User: What surface does this nanobody cover on its target, pyrimidine/purine nucleoside phosphorylase?

Target sequence: MLKHNSYFNGSVQSVGFERHGRRQTVGVIDAGEFHFSTEAPERMTVVAGELAVRFDGSQEWRAYPAGTSFEVAGKSGFDVKAAHPTGYLCEFL

Starting nanobody: QLQLVESGGGLVQAGGSMRLSCAASRNGLINAMGWHRQAPGKQRELVAKINGEDPDYADSVKGRFTISRDNTKNTVYLQMNSLKVEDTAVYYCAAEYGQGGTLRWGQGTQVTVSS

Computed backbone of the complex, before any changes:
């Protein structure tokens, strides 16, 4: 069954699902800056647009255009900036 | 780490009102927030939750309790009116946290309704 999620007063929205035994979410981050926290390790893939990402513990922002991925350790987090609405896939590892 | 801090419980006379608050210790991916309660000898039950702008209530509290949320402060409130003795319970704040939707719980606050 699909599960709708809404964060940051609607500025980030996603739908959760399972595919081939793997839980995933597909979401959109509206223009803005947000902090994402993790429990399990996650792999984020940008599918439309671009994100600037700053991992917890770093001061460096890195750009991730569409087609690129990054992984985040569990019990950690990252900041994202989106200049425009940006689509992503999150896989739980 | 996300922590949920409840406040506002205590002793109140039947027919009275009480307001509970629950604040999340940090901003983050918080989806739904809400309240559950557990009376002595009973199972914990949902009282009210709010997802975005859509509240949902247990039948036993509809019309008497109102849940609201201040997303700028990551705080959820439960206004409890027309309290009955059967509303006596420990009330727990709950939040769906992270992209995985892990449920996080507060420590609980006692609400006692005296006749």
């Amino acid at each position: 069954m699909l599960k709708h999620n809404s964060y940051f007063n609607g500025s980030v929205q996603s739908v959760g699902f399972e595919r081939h035994g793997r839980r995933q979410t597909v979401g959109v981050i509206d223009a803005g800056e947000f902090h994402f926290s993790t429990e399990a390790p996650e792999r984020m893939t940008v599918v439309a647009g671009e994100l600037a990402v700053r991992f917890d513990g770093s001061q460096e922002w890195r750009a991730y255009p569409a087609g690129t991925s990054f992984e985040v350790a569990g019990k950690s987090g990252f900041d994202v900036k989106a200049a425009h609405p940006t689509g992503y896939l999150c896989e739980f590892l | 780490q996300l922590q949920l801090v409840e406040s506002g419980g205590g002793l109140v006379q039947a027919g009275g009102s009480m307001r509970l608050s629950c604040a999340a210790s940090r901003n983050g991916l918080i989806n739904a927030m809400g309240w559950h309660r557990q009376a002595p000898g009973k199972q914990r039950e949902l009282v009210a939750k709010i997802n975005g702008e859509d509240p949902d209530y247990a039948d036993s509290v509809k019309g008497r309790f109102t849940i609201s949320r201040d997303n700028t402060k990551n705080t959820v409130y439960l206004q409890m009116n027309s309290l009955k003795v059967e509303d006596t319970a420990v009330y727990y704040c709950a939040a769906e946290y992270g992209q995985g939707g892990t449920l996080r719980w507060g420590q609980g606050t006692q609400v006692t309704v005296s006749s």

Model: It covers a patch of beta strands and adjoining loops, including the target's K3 to N9, H35 to E42, and Y88, C90 and F92. Aromatic side chains lie among polar and charged ones. Numbering runs sequentially along each chain, not by an antibody scheme. All structures and binding effects here are a prediction model's presumably reasonable guesses, not measurements.

User: Does N31G hurt the nanobody's binding?

Model: No, it is predicted to help. In CDR1, N31 rests against the target's N5 and Y7 and hydrogen bonds to N5 and the S6 backbone. Glycine only grazes S6 and Y7, but the binder's N51 gains a hydrogen bond to the target's H4 backbone. Removing the side chain may let the loops settle better. This variant becomes the working design.

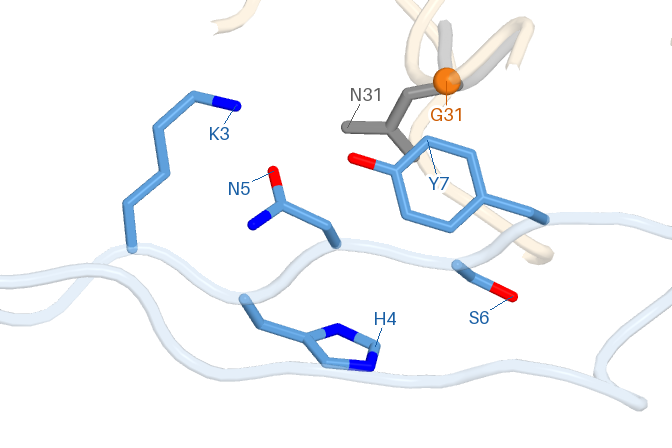
N31G beside target residues K3 to Y7, with the old side chain gray, the new one orange and the target's residues blue. In every panel, a dashed line is a polar contact in that particular model; the text goes by what most predictions agree on, which may be fewer bonds.

User: Tighter or looser binding after Y97N?

Model: Much looser, by prediction. Y97, in CDR3, lies against the target's S37 and hydrogen bonds to it. Asparagine bonds to both S37 and E39, but its packing shifts to E39, and the binder's N71 loses hold of the target's N9. An extra hydrogen bond apparently cannot replace the ring, so tyrosine stays.

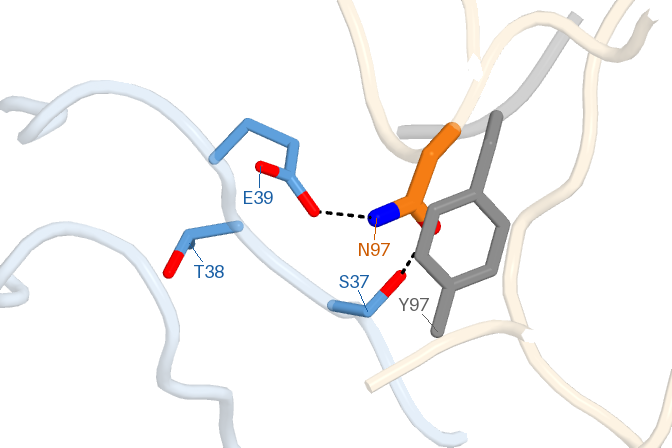
Y97N with the target's S37, T38 and E39.

User: Does the E96W variant bind more tightly than the working design?

Model: No, it is expected to bind far less tightly. E96, in CDR3, forms a salt bridge with the target's K3, whereas tryptophan hardly reaches that lysine. Trading a charge pair for bulk with little to rest on probably explains the loss. The mutation is dropped.

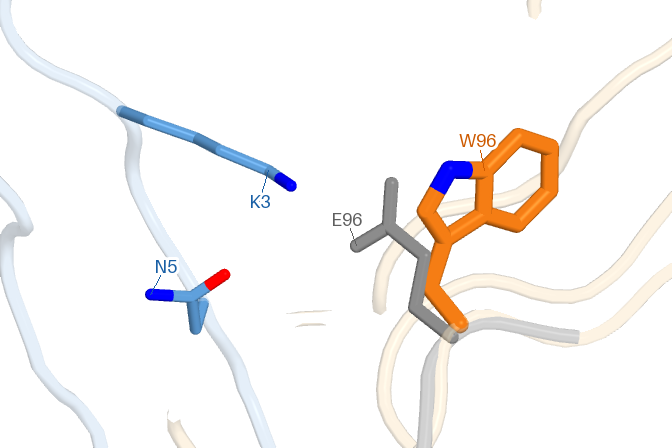
E96W with the target's K3 and N5.

User: Does G52Y impair binding?

Model: No, predicted binding is left intact. G52, in CDR2, just brushes the target's S6, while tyrosine spreads over S6, N9 and G10. The binder's N71 loses its hydrogen bond to the target's N9, so gain and loss may cancel. The working design keeps glycine.

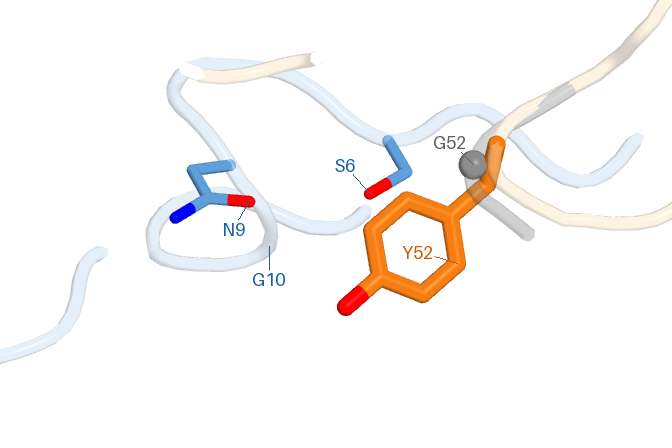
G52Y with the target's S6, N9 and G10.

User: Does N51R hurt binding?

Model: Yes, it badly hurts predicted binding and is set aside. This CDR2 position gives up its hydrogen bond to the target's H4 backbone and presses a positive charge against the target's K3. Repulsion and the lost bond are likely causes. The binder's N71 also loses its bond to the target's N9, though the previous step tolerates that.

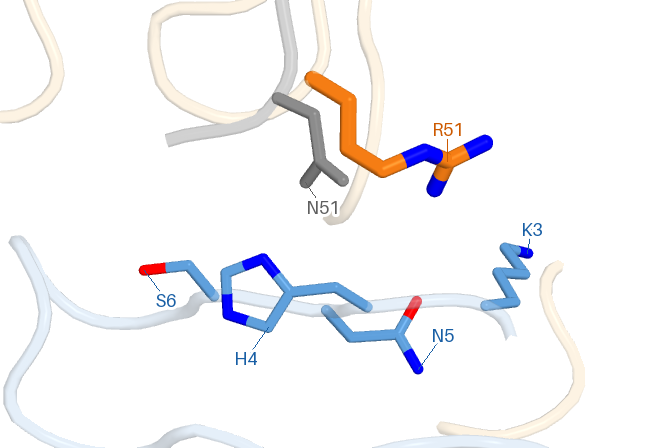
N51R with the target's K3, H4, N5 and S6.

User: Tighter or looser after L29V and E96K together?

Model: Far looser in the prediction, and neither is kept. L29, in CDR1, nestles against the target's Y7, F8 and F36 and makes a backbone hydrogen bond to S37, while the binder's E96 pairs with the target's K3. The variant cannot be placed reliably, so its contacts are unknown. Valine may be too short and lysine may repel K3, but this step cannot separate the two.

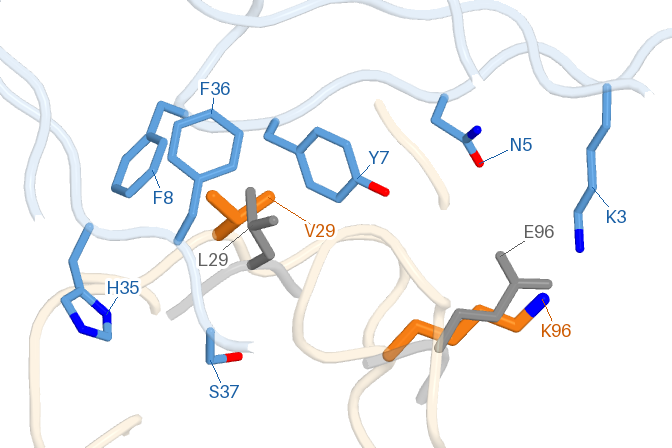
L29V and E96K with target residues including K3, Y7, F8 and F36.

User: Does the G100Q variant bind more tightly than the working design?

Model: No, it is modelled as binding about as tightly, so glycine stays. Glutamine preserves this CDR3 position's backbone hydrogen bond to the target's R23, adds one to the A40 backbone and leans on F92. There seems to be room for a side chain, but the added contacts bring no clear benefit.

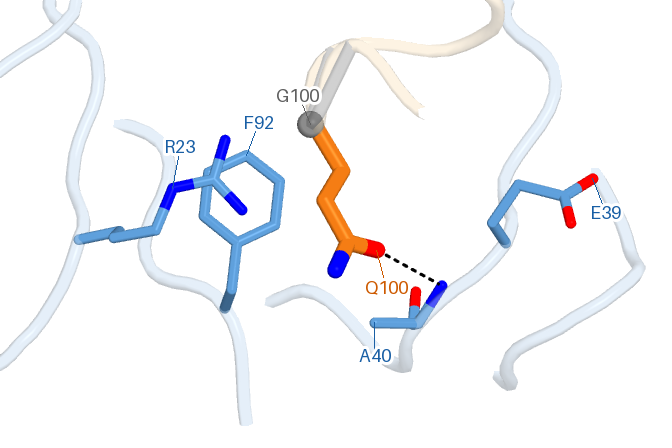
G100Q with the target's R23, E39, A40 and F92.

User: Does Q99R impair binding?

Model: Yes, computed binding is severely impaired. Q99, in CDR3, sits among the target's F36, Y88, C90 and F92 and hydrogen bonds to E42 and Y88. Arginine forms a salt bridge with E42 and touches Y7, F36 and F92, but loses Y88 and C90. The binder's Y97 also stops packing against the target's S37. The pocket appears to value fit over charge pairing, and glutamine remains.

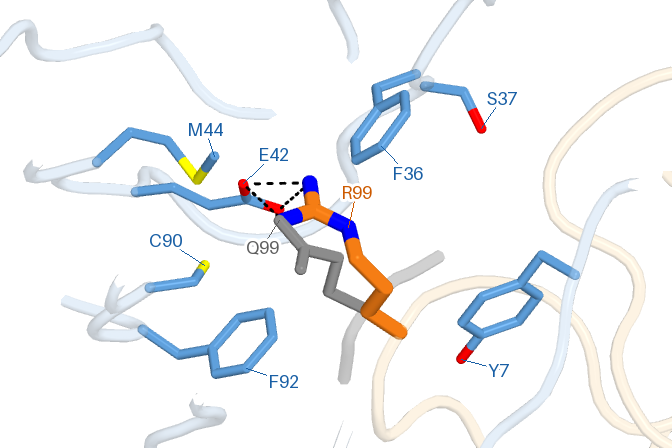
Q99R with target residues including Y7, F36, E42 and F92.

User: Does G100D hurt binding?

Model: No, predicted binding is essentially unchanged. Like glutamine, aspartate reaches the target's F92 and bonds to the A40 backbone, but the backbone bond to R23 disappears. That suggests the bond is replaceable and the position forgiving. The mutation is not carried forward.

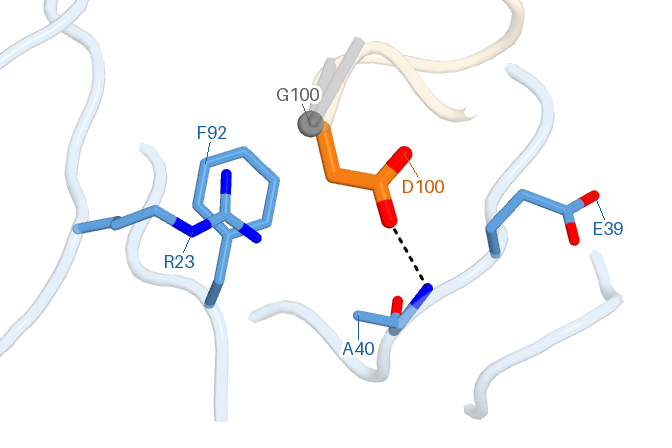
G100D with the target's R23, E39, A40 and F92.

User: Tighter or looser after G31I?

Model: Much looser, as modelled. Glycine lightly touches the target's S6 and Y7, and with isoleucine no trustworthy bound arrangement emerges. Since glycine also outranks asparagine, this spot may need a very small residue or a flexible backbone, and branched isoleucine offers neither. Glycine stays.

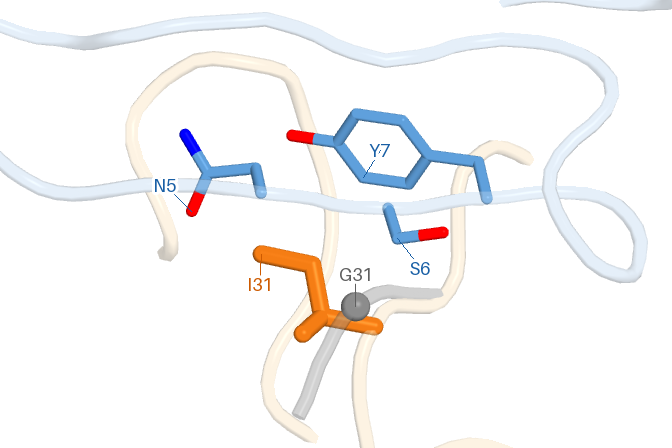
G31I with the target's N5, S6 and Y7.

User: Does the Y97H variant bind more tightly than the working design?

Model: Yes, more tightly by prediction. Where tyrosine engages the target's S37, histidine lies against both S37 and E39 and hydrogen bonds to each. The binder's T102 also settles onto E39, although its R104 comes near the target's like-charged K75. Histidine may combine asparagine's two polar contacts with a ring that keeps the S37 packing. Y97H joins the working design.

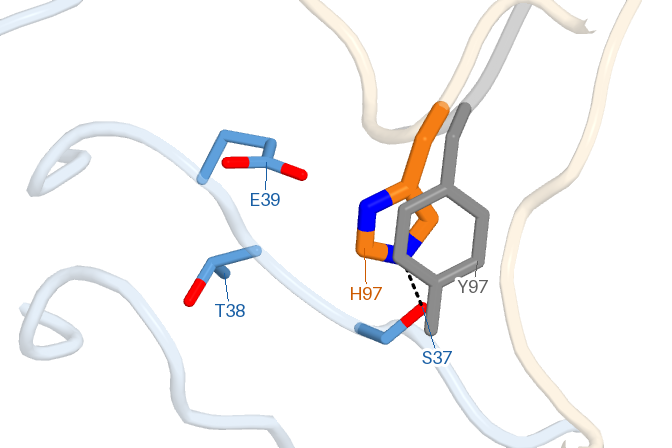
Y97H with the target's S37, T38 and E39.

User: Do G98N and R104K together impair binding?

Model: Yes, predicted binding is impaired, and both CDR3 mutations are dropped. G98 skims the target's Y7 and S37, whereas asparagine rests on T38. Lysine at 104 has no lasting target contact, escaping K75 but losing the salt bridge to E39. The binder's H97 trades its two hydrogen bonds for a backbone bond to the target's S37, and its L29 switches backbone partner from S37 to H35. Either mutation could be behind the loss.

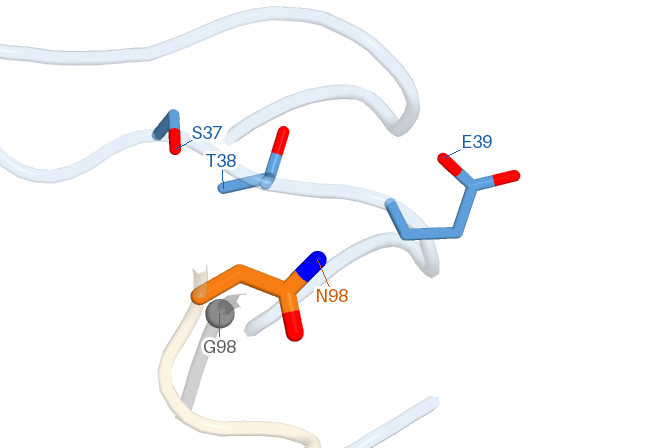
G98N with the target's S37, T38 and E39.

User: Does pairing Q99V with R104K hurt binding?

Model: Yes, it is expected to hurt greatly, so neither is kept. No dependable complex is modelled. Valine cannot make glutamine's side-chain hydrogen bonds to the target's E42 and Y88, and lysine may again miss E39, but their shares of the damage are unknown.

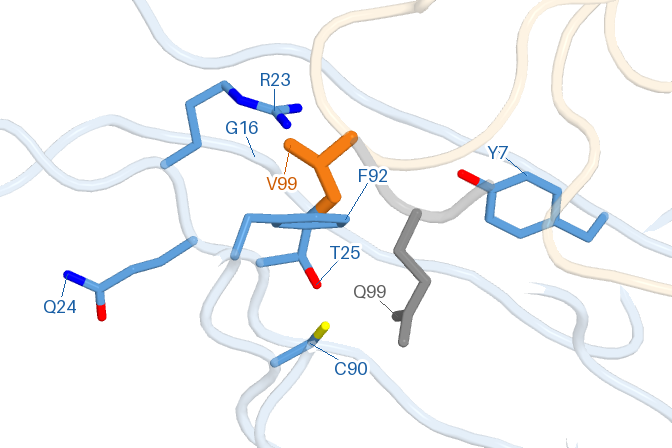
Q99V with target residues including Y7, T25, C90 and F92.

User: Tighter or looser after Q99A alone?

Model: Far looser in the prediction, again without a reliable placement. Alanine is presumably too small to fill the space among the target's F36, Y88, C90 and F92, and it has no polar group for E42. Changing this one binder position is enough for a large loss, so Q99 stays.

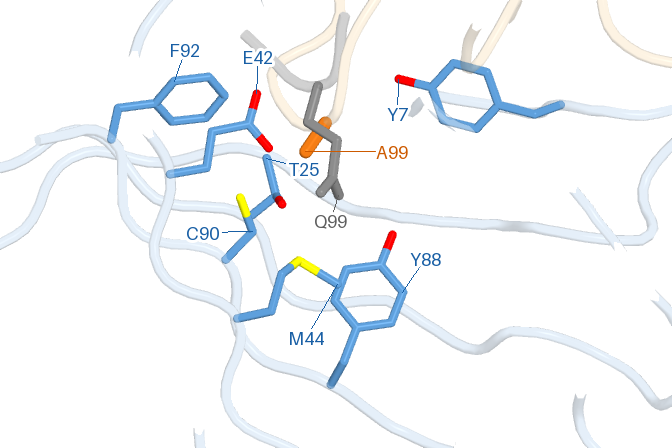
Q99A with target residues including E42, Y88, C90 and F92.

User: Does the N27Y variant bind more tightly than the working design?

Model: No, about as tightly, as computed. Both asparagine and tyrosine at this CDR1 position make only glancing contact with the target's H35, probably too little to matter. The working design is unchanged.

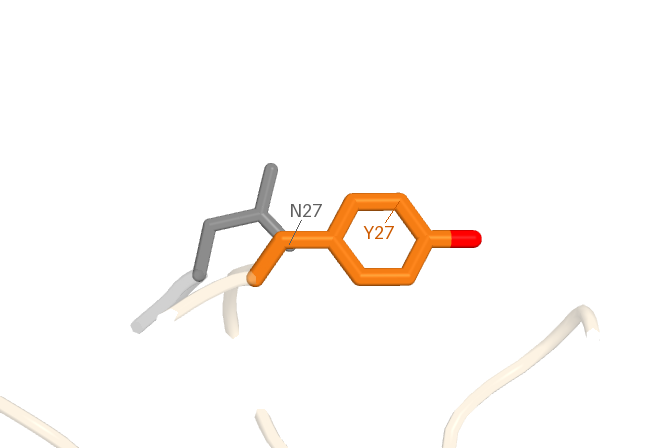
N27Y, with no target residue close enough to be drawn.

User: Do L29M and G100S together impair binding?

Model: No, they improve predicted binding, and both are kept. Methionine retains leucine's contacts with the target's Y7, F8 and F36 and the backbone bond to S37, and now packs against S37 too. Serine keeps the backbone bond to the target's R23 and adds contact with F92. A flexible methionine may suit the aromatic patch, but neither mutation is tried alone, so the credit belongs to the pair.

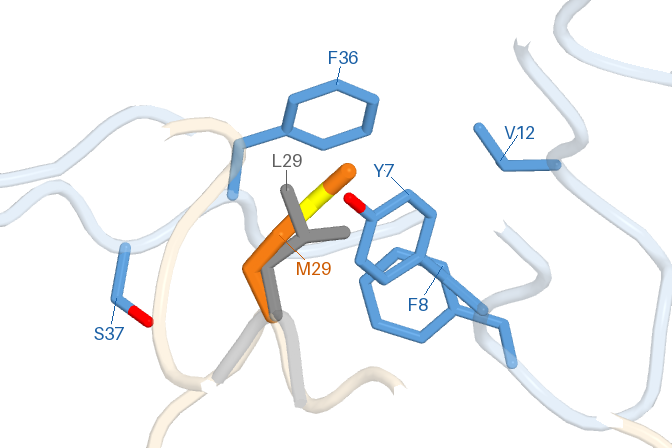
L29M with the target's Y7, F8, V12, F36 and S37.

User: Which design ranks best overall?

Model: The one carrying L29M, N31G, Y97H and G100S. It is predicted to bind far better than the start, with a confidently modelled interface.

Its sequence: QLQLVESGGGLVQAGGSMRLSCAASRNGMIGAMGWHRQAPGKQRELVAKINGEDPDYADSVKGRFTISRDNTKNTVYLQMNSLKVEDTAVYYCAAEHGQSGTLRWGQGTQVTVSS

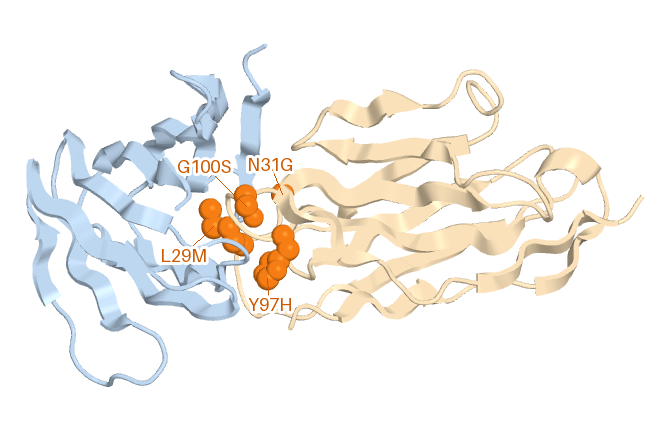
The whole final complex, with the target pale blue, the binder pale orange and side chains that differ from the start as orange spheres.

User: What does this target want from a binder?

Model: The predictions favor an interface carried largely by CDR3. The binder's Q99 fits a mostly aromatic pocket while bonding to the target's E42 and Y88. An acid at binder position 96 pairs with the target's K3, and a small polar ring at 97 spans the target's S37 and E39. The binder's R104 also pairs with E39, though its contribution is never isolated.

Elsewhere on the binder, they favor a hydrophobic side chain such as methionine at 29 against the target's aromatics, glycine at 31, and asparagine at 51 for the target's H4 backbone. Binder positions 27, 52 and 100 tolerate the mutations tried.

They disfavor bulk at 31, a positive charge facing the target's K3, losing the acid at 96 or the ring at 97, and replacing Q99 with a much smaller or a longer, charged side chain.